The binder, a 66-residue minibinder with two helices, covered a mostly helical surface of a gp16 family protein from Neisseriaceae. Aromatic and aliphatic side chains ran along this surface, interspersed with lysines and histidines. The structures and binding outcomes described here all came from computation, and none from experiment.

Target sequence: MNKHNRNSMIAKIKIGQQQLCIEDSAYRALLVRLTGKSTCTQMNQDELECVIREMCRLGFKPTKPKRYAKPNHRKSNTVMMDKVAALLADNKLPWNYAHKLAKHMFGVDRVQWLNDWHLHKLIAALQIHADRIYEEHEPCHSKV

Starting binder sequence: SEEIFDEAFDKTMEKHRPAFASLMQDMKEMEQGNSKLTEEELDRKNAKVLSSFAKDFIEAMREARQ

Modelled complex:
């Protein structure tokens, strides 16, 4: 049972109103049309879900709940690959370093072939070089 | 220069192979849902292993450029 689910849903609807740029009067009309109620505080969970679903149909793109641990999912390799490139550049390391790590850690010959979970672990490993512990070199080395 | 890089990497990896093997086993167990570690504990182990590897690799590169 999610005791905080109701407040989380209300906050999500408010973000949806802002994201969709819905004027207050149109927002109120939407709420009344969907539920018969002009405020979210009067709604039960089913009614709040109805409002969220309609906002998603209108183009609202909700994010995951705040309490999720890591967004380690299958969204886009481009974002994580850009992060790898930046970390390699900061540490003056060639892409071959990352490829060799991927091969030895996960048995995958190329970084871009890693699944999201493994790629996240590789990024964390490269992040250590970007942190100050090993600051014996300048981050302005070759890139791919 | 690329041969020097590969040699330093491979030599350093052989030194750290037991630590990497242990880390790899923990990662496999977590993927299977059988892990004794939390993800936070695994991330700390990952950081420790890779920090030690990186330190030795940087030293190996410095020696090879000598």
């Amino acid at each position: 049972m999610n005791k905080h689910n109701r407040n989380s849903m209300i906050a999500k609807i408010k973000i949806g109103q802002q994201q969709l740029c819905i004027e207050d009067s149109a927002y109120r009309a939407l709420l009344v049309r969907l539920t018969g109620k002009s405020t979210c505080t009067q709604m039960n969970q089913d009614e709040l879900e109805c409002v969220i679903r309609e906002m998603c149909r209108l183009g609202f793109k909700p994010t995951k709940p705040k309490r999720y641990a890591k967004p380690n999912h299958r969204k886009s390799n481009t974002v994580m690959m850009d992060k790898v490139a930046a970390l390699l550049a900061d540490n003056k390391l060639p892409w071959n370093y990352a490829h060799k790590l991927a091969k030895h850690m996960f048995g995958v010959d190329r970084v871009q072939w890693l699944n999201d979970w493994h790629l996240h672990k590789l990024i964390a490993a490269l992040q250590i070089h970007a942190d100050r512990i090993y600051e014996e070199h300048e981050p302005c080395h070759s890139k791919v | 220069s690329e041969e020097i890089f590969d040699e330093a990497f491979d030599k350093t990896m052989e030194k750290h192979r037991p630590a990497f093997a242990s880390l790899m086993q923990d990662m496999k167990e977590m993927e299977q849902g059988n892990s004794k570690l939390t993800e936070e504990e695994l991330d700390r182990k990952n950081a420790k292993v890779l920090s030690s590897f990186a330190k030795d690799f940087i030293e190996a590169m410095r020696e090879a450029r000598q």

Throughout, a letter with a number denotes a target residue, while binder residues are identified by position. The binder's first helix stretched from P94 and Y97 past M105 to W117, and its second ran back past K121 and A125. Each mutant was compared with the parent, the best design up to that point.

## Mutant 1

Changing F to W at position 5 and E to Y at position 31 left predicted binding about the same. The larger tryptophan kept P94 and Y97 and also reached N96 and K100. The tyrosine stayed against W117 but lacked the glutamate's hydrogen bond to H118, so gains and losses may have cancelled.

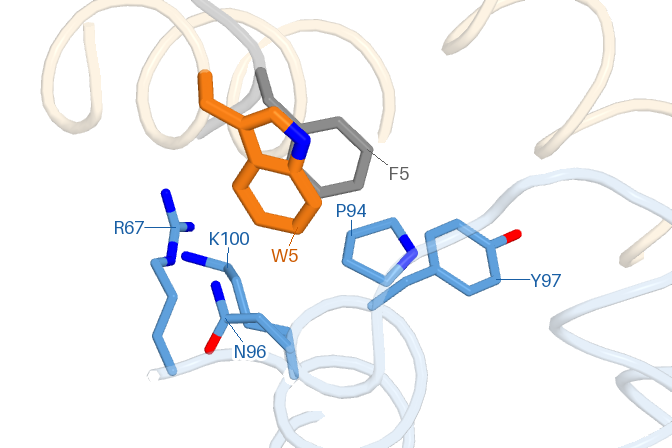
F to W at position 5 near P94, N96, Y97 and K100, with the old side chain gray, the new one orange and target residues blue. These views use one predicted model apiece and draw its polar contacts as dashes; the discussion ignores those that don't recur across predictions.

## Mutant 2

D to I at position 10, with R to H at position 62, had no clear effect on predicted binding. Isoleucine gave up a salt bridge to K100, which was apparently dispensable. Neither residue at position 62 touched the target consistently.

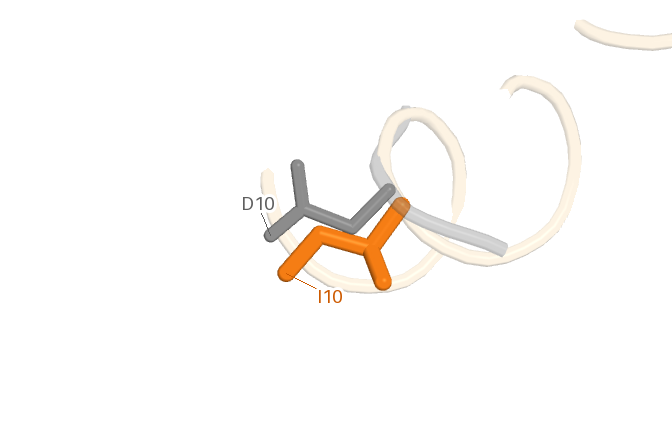
D to I at position 10, old binder overlaid on the new pose, with no target residue near enough to draw.

## Mutant 3

The single change M to K at position 24 was predicted to improve binding. Methionine in this first-helix position had packed against M105, whereas lysine met both M105 and F106. Its long hydrocarbon stem can cover nonpolar groups while the charged tip stays in water. New contacts with H104, H129 and R132 appeared elsewhere, suggesting a better overall fit. This mutant became the parent.

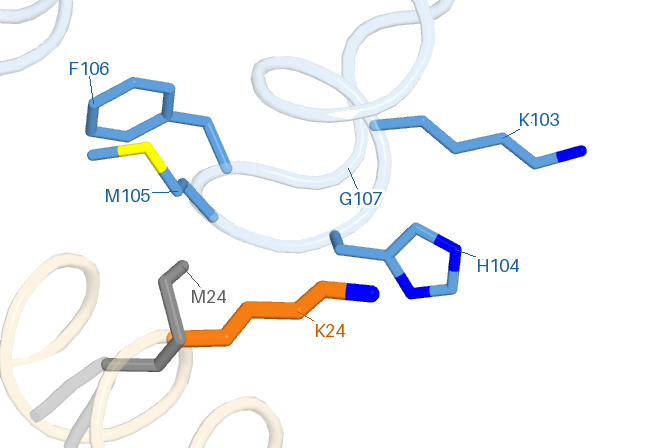
M to K at position 24, beside H104, M105 and F106.

## Mutant 4

With F to L at position 20 and K to R at position 55, predicted binding held steady. The smaller leucine retained M105 but lost L101 and H104. Arginine traded contact with R132 for packing on I128 and a hydrogen bond to the H129 backbone. The binder also shifted, obscuring each change's contribution.

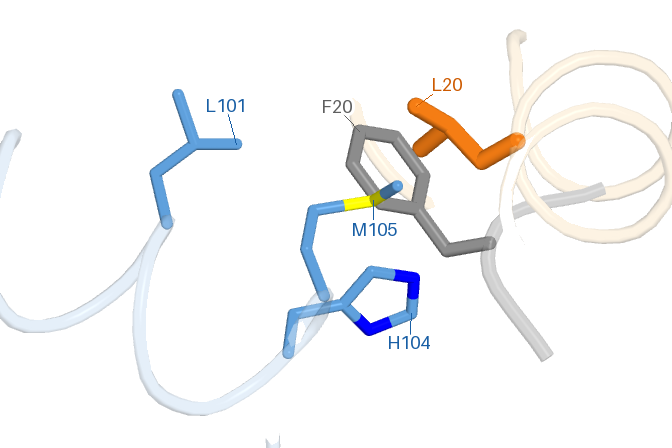
F to L at position 20, near L101, H104 and M105.

## Mutant 5

E to L at position 39 and K to Y at position 55 were together predicted to impair binding. The second-helix glutamate had formed a hydrogen bond with W117 and a salt bridge with K121, neither of which leucine can make. Tyrosine only grazed R132, where lysine had packed. Either loss could have mattered.

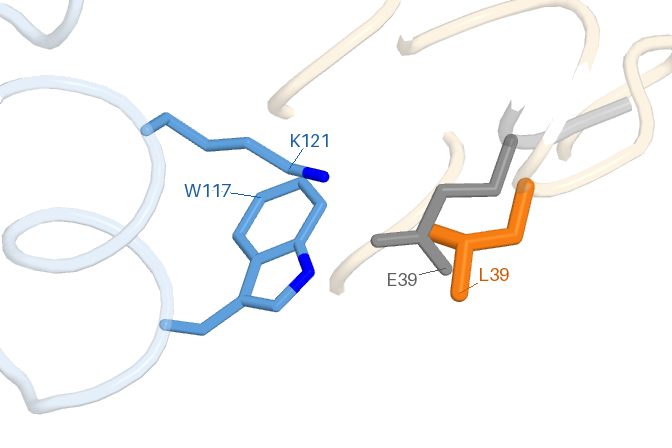
E to L at position 39, near W117 and K121.

## Mutant 6

A mutant carrying D to N at position 6 and E to R at position 39 was also predicted to impair binding. Asparagine preserved the hydrogen bond to N96. Arginine, however, put a positive charge beside K121 in place of a salt bridge, making repulsion the likelier cause.

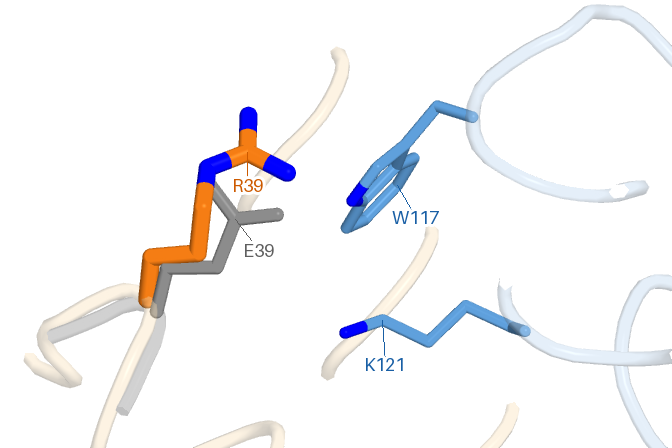
E to R at position 39, near W117 and K121.

## Mutant 7

F to L at position 5, combined with E to D at position 39, made little difference to predicted binding. Leucine lost L93 but still covered P94 and Y97. The shorter aspartate dropped the W117 hydrogen bond yet kept the K121 salt bridge, suggesting that negative charge was what position 39 chiefly needed.

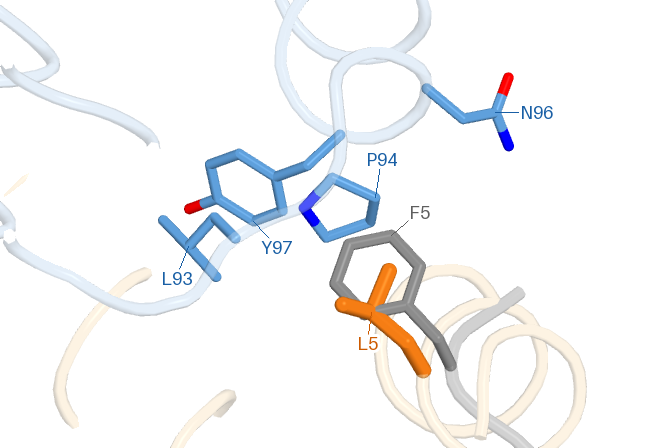
F to L at position 5, near L93, P94 and Y97.

## Mutant 8

Changing F to V at position 53 and K to E at position 55 was predicted to impair binding severely. Valine scarcely reached Y97, against which the phenylalanine ring had rested. Glutamate gained a salt bridge to R132, but position 24 lost touch with F106. A gap in the nonpolar packing was a plausible cause, although neither change was tested alone.

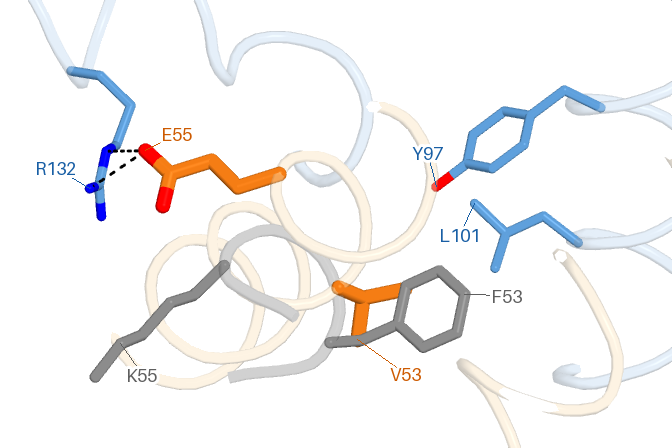
F to V at position 53 and K to E at position 55, with Y97, L101 and R132.

## Mutant 9

Predicted binding was essentially unchanged by F to M at position 5 with R to G at position 62. Flexible methionine kept P94 and Y97 and exchanged L93 for N96, while the phenylalanine at position 57 picked up L93. The arginine had only brushed E136 and H137, so glycine removed little contact.

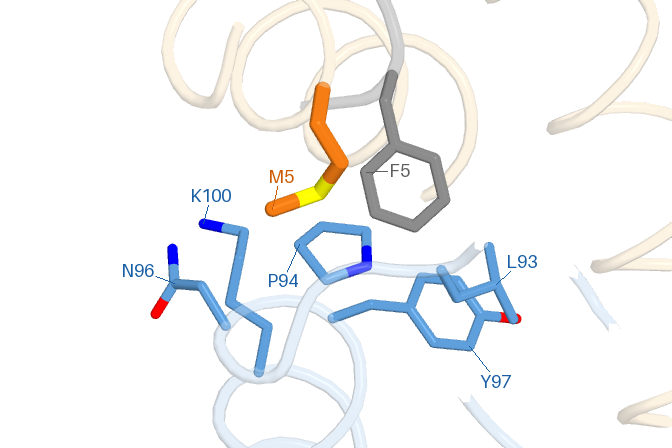
F to M at position 5, near L93, P94, N96 and Y97.

## Mutant 10

D to Y at position 10, paired with K to I at position 24, was predicted to impair binding. Tyrosine lost the K100 salt bridge, but mutant 2 had tolerated that loss. Suspicion therefore fell on the shorter, branched isoleucine, which touched M105 but missed F106. The H104 and H129 contacts gained in mutant 3 also disappeared.

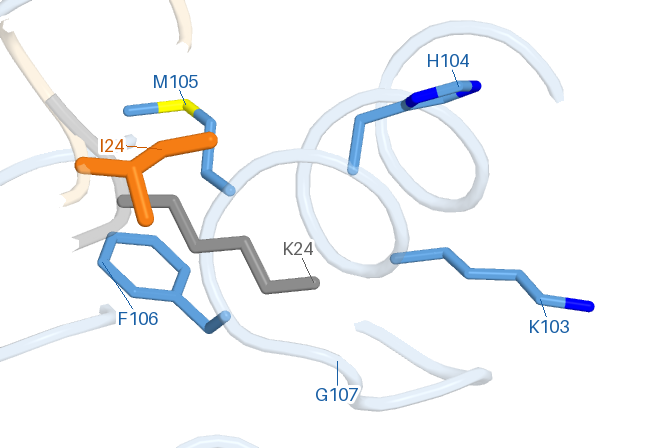
K to I at position 24, beside M105 and F106.

## Mutant 11

Together, F to L at position 5 and M to Q at position 13 were predicted to impair binding. This time leucine left Y97 as well as L93, lying against P94, N96 and K100. Glutamine still met H104, and position 24 lost F106. Since mutant 7 had tolerated the leucine, the more polar glutamine may have been a poorer partner for the histidine ring.

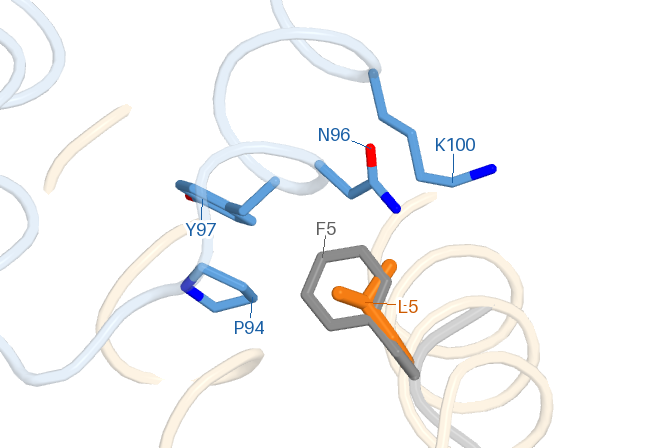
F to L at position 5, old binder overlaid on the new pose, near P94, N96, Y97 and K100.

## Mutant 12

On its own, D to L at position 6 was neutral for predicted binding. The hydrogen bond to N96 gave way to packing against N96 and K100. This end of the first helix apparently accepted either kind of contact.

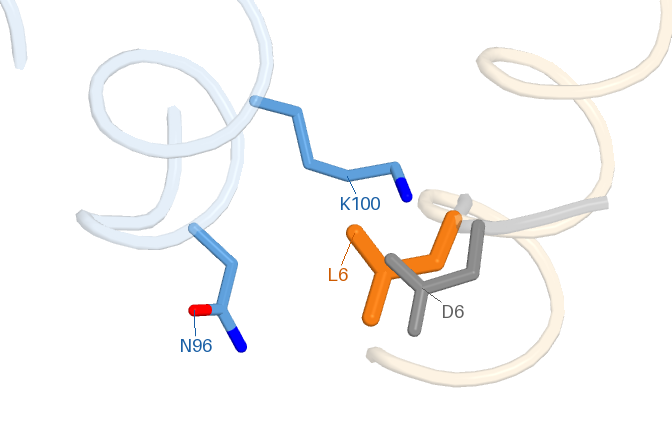
D to L at position 6, beside N96 and K100.

## Mutant 13

L to M at position 50 and A to S at position 54 were jointly predicted to improve binding. Methionine met the same L101, A125 and I128 as leucine, perhaps fitting them better with its unbranched chain. Alanine had touched H129 and R132; serine kept H129 and added a hydrogen bond to it. The credit could not be divided, and both second-helix changes passed into the new parent.

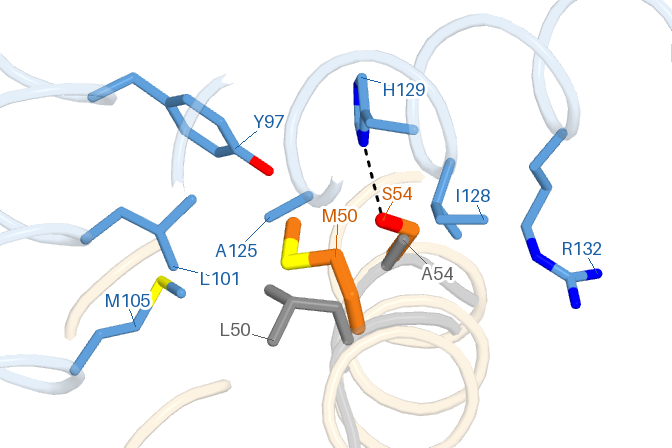
L to M at position 50 and A to S at position 54, near L101, A125, I128 and H129.

## Mutant 14

D to N at position 6 and Q to N at position 32 left predicted binding much as it was. The N96 hydrogen bond survived without the charge, and position 32 made no lasting target contact in either form.

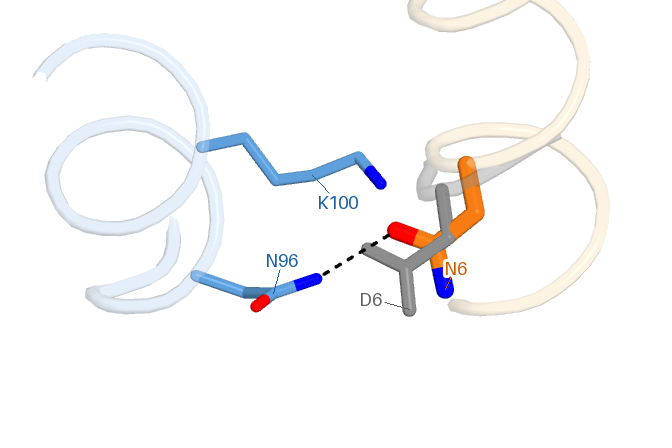
D to N at position 6, beside N96 and K100.

## Mutant 15

The changes F to W at position 20 and L to F at position 42 were predicted to impair binding. Tryptophan kept only M105, losing L101 and H104, and the new phenylalanine met K121 where leucine had met W117. Position 24 also lost both M105 and F106. The bulkier side chains may have pushed their neighbors off the target.

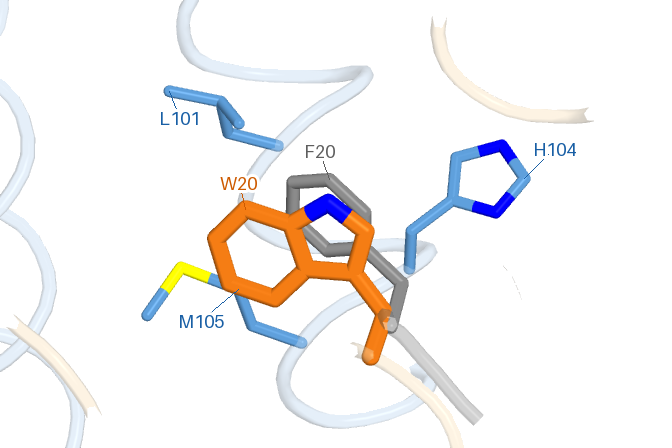
F to W at position 20, near L101, H104 and M105.

## Mutant 16

No appreciable shift in predicted binding followed A to N at position 47 with K to L at position 55. Asparagine touched I128 as alanine had. Leucine made no stable contact, suggesting that the lysine's packing on R132 was expendable, though the serine at position 54 now reached that arginine.

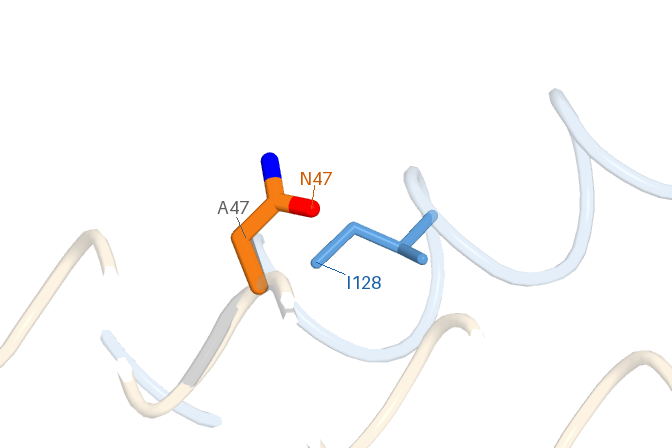
A to N at position 47, old binder overlaid on the new pose, beside I128.

## Mutant 17

F to M at position 5, with S to D at position 51, was predicted to improve binding. Methionine again exchanged L93 for N96. Serine had hydrogen-bonded to R132, whereas aspartate formed a salt bridge with it and packed against I128. Because the methionine had brought no gain in mutant 9, this charge pairing was the likelier source. Both changes were carried forward.

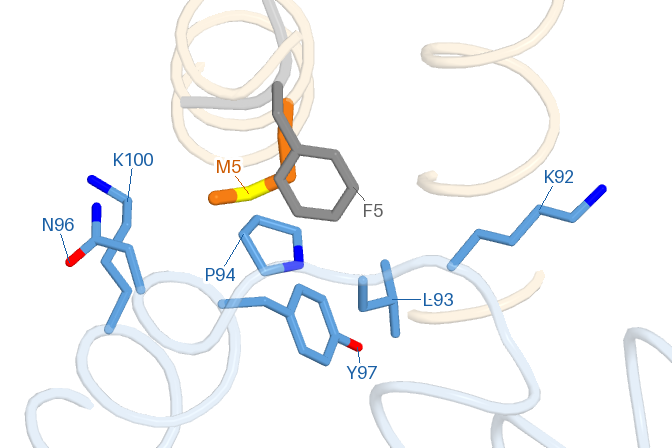
F to M at position 5, near L93, P94, N96 and Y97.

## Mutant 18

N to L at position 46 left predicted binding roughly level. Leucine replaced a hydrogen bond to the K121 backbone with packing against M105, K121, A124 and A125. Positions 47 and 51 lost I128, which may have offset the added nonpolar contact.

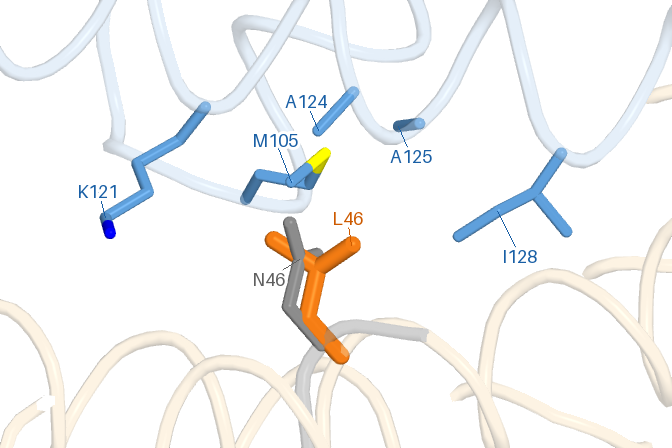
N to L at position 46, near M105, K121, A124 and A125.

## Mutant 19

D to N at position 6, this time with E to A at position 59, had little effect on predicted binding. Asparagine again held N96, and position 59 had no consistent target partner before or after. Position 55 lost R132 without evident cost.

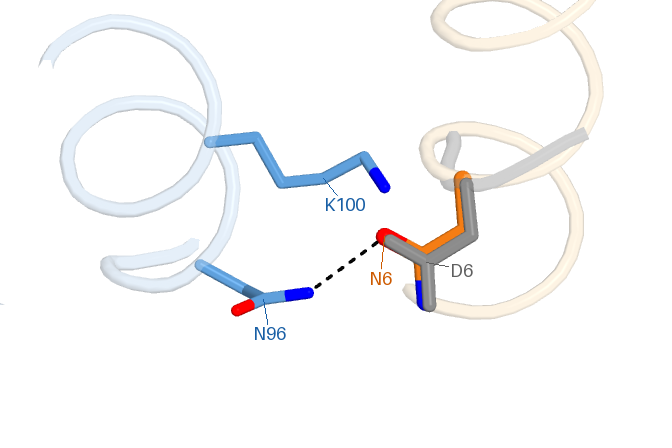
D to N at position 6, beside N96 and K100.

## The resulting design

Mutant 17 was the best design overall, with a confidently modelled interface and far better predicted binding than the start. It carried M at positions 5 and 50, K at 24, D at 51 and S at 54.

Final binder sequence: SEEIMDEAFDKTMEKHRPAFASLKQDMKEMEQGNSKLTEEELDRKNAKVMDSFSKDFIEAMREARQ

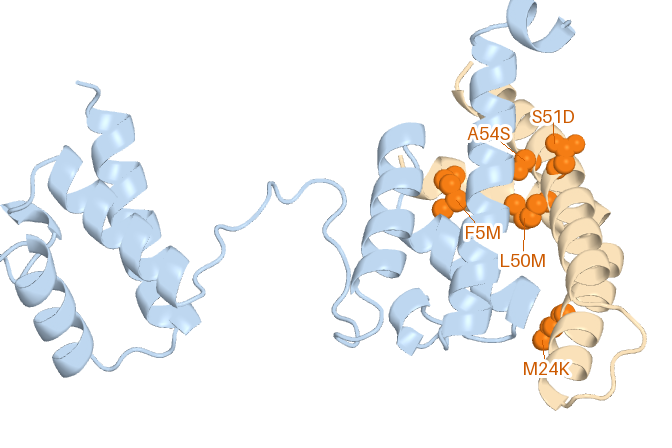
The final complex, with the target pale blue, the binder pale orange and changed side chains as orange spheres.

The predictions favored a nonpolar core, with phenylalanines at positions 9, 20, 53 and 57 and methionines at 13, 27 and 50, along the strip from Y97 to W117 and A125; several of these were never varied. Around it they favored lysine at 24 reaching M105 and F106, an acid at 39 facing K121, aspartate at 51 facing R132 and serine at 54 bonding to H129. Positions 5, 6, 10, 55 and 62 each tolerated some substitution.

The predictions argued against a positive or nonpolar residue at position 39, valine at 53, isoleucine at 24, glutamine at 13 and extra bulk at 20 and 42. Each of these came with a second change, however, so the blame remained an inference.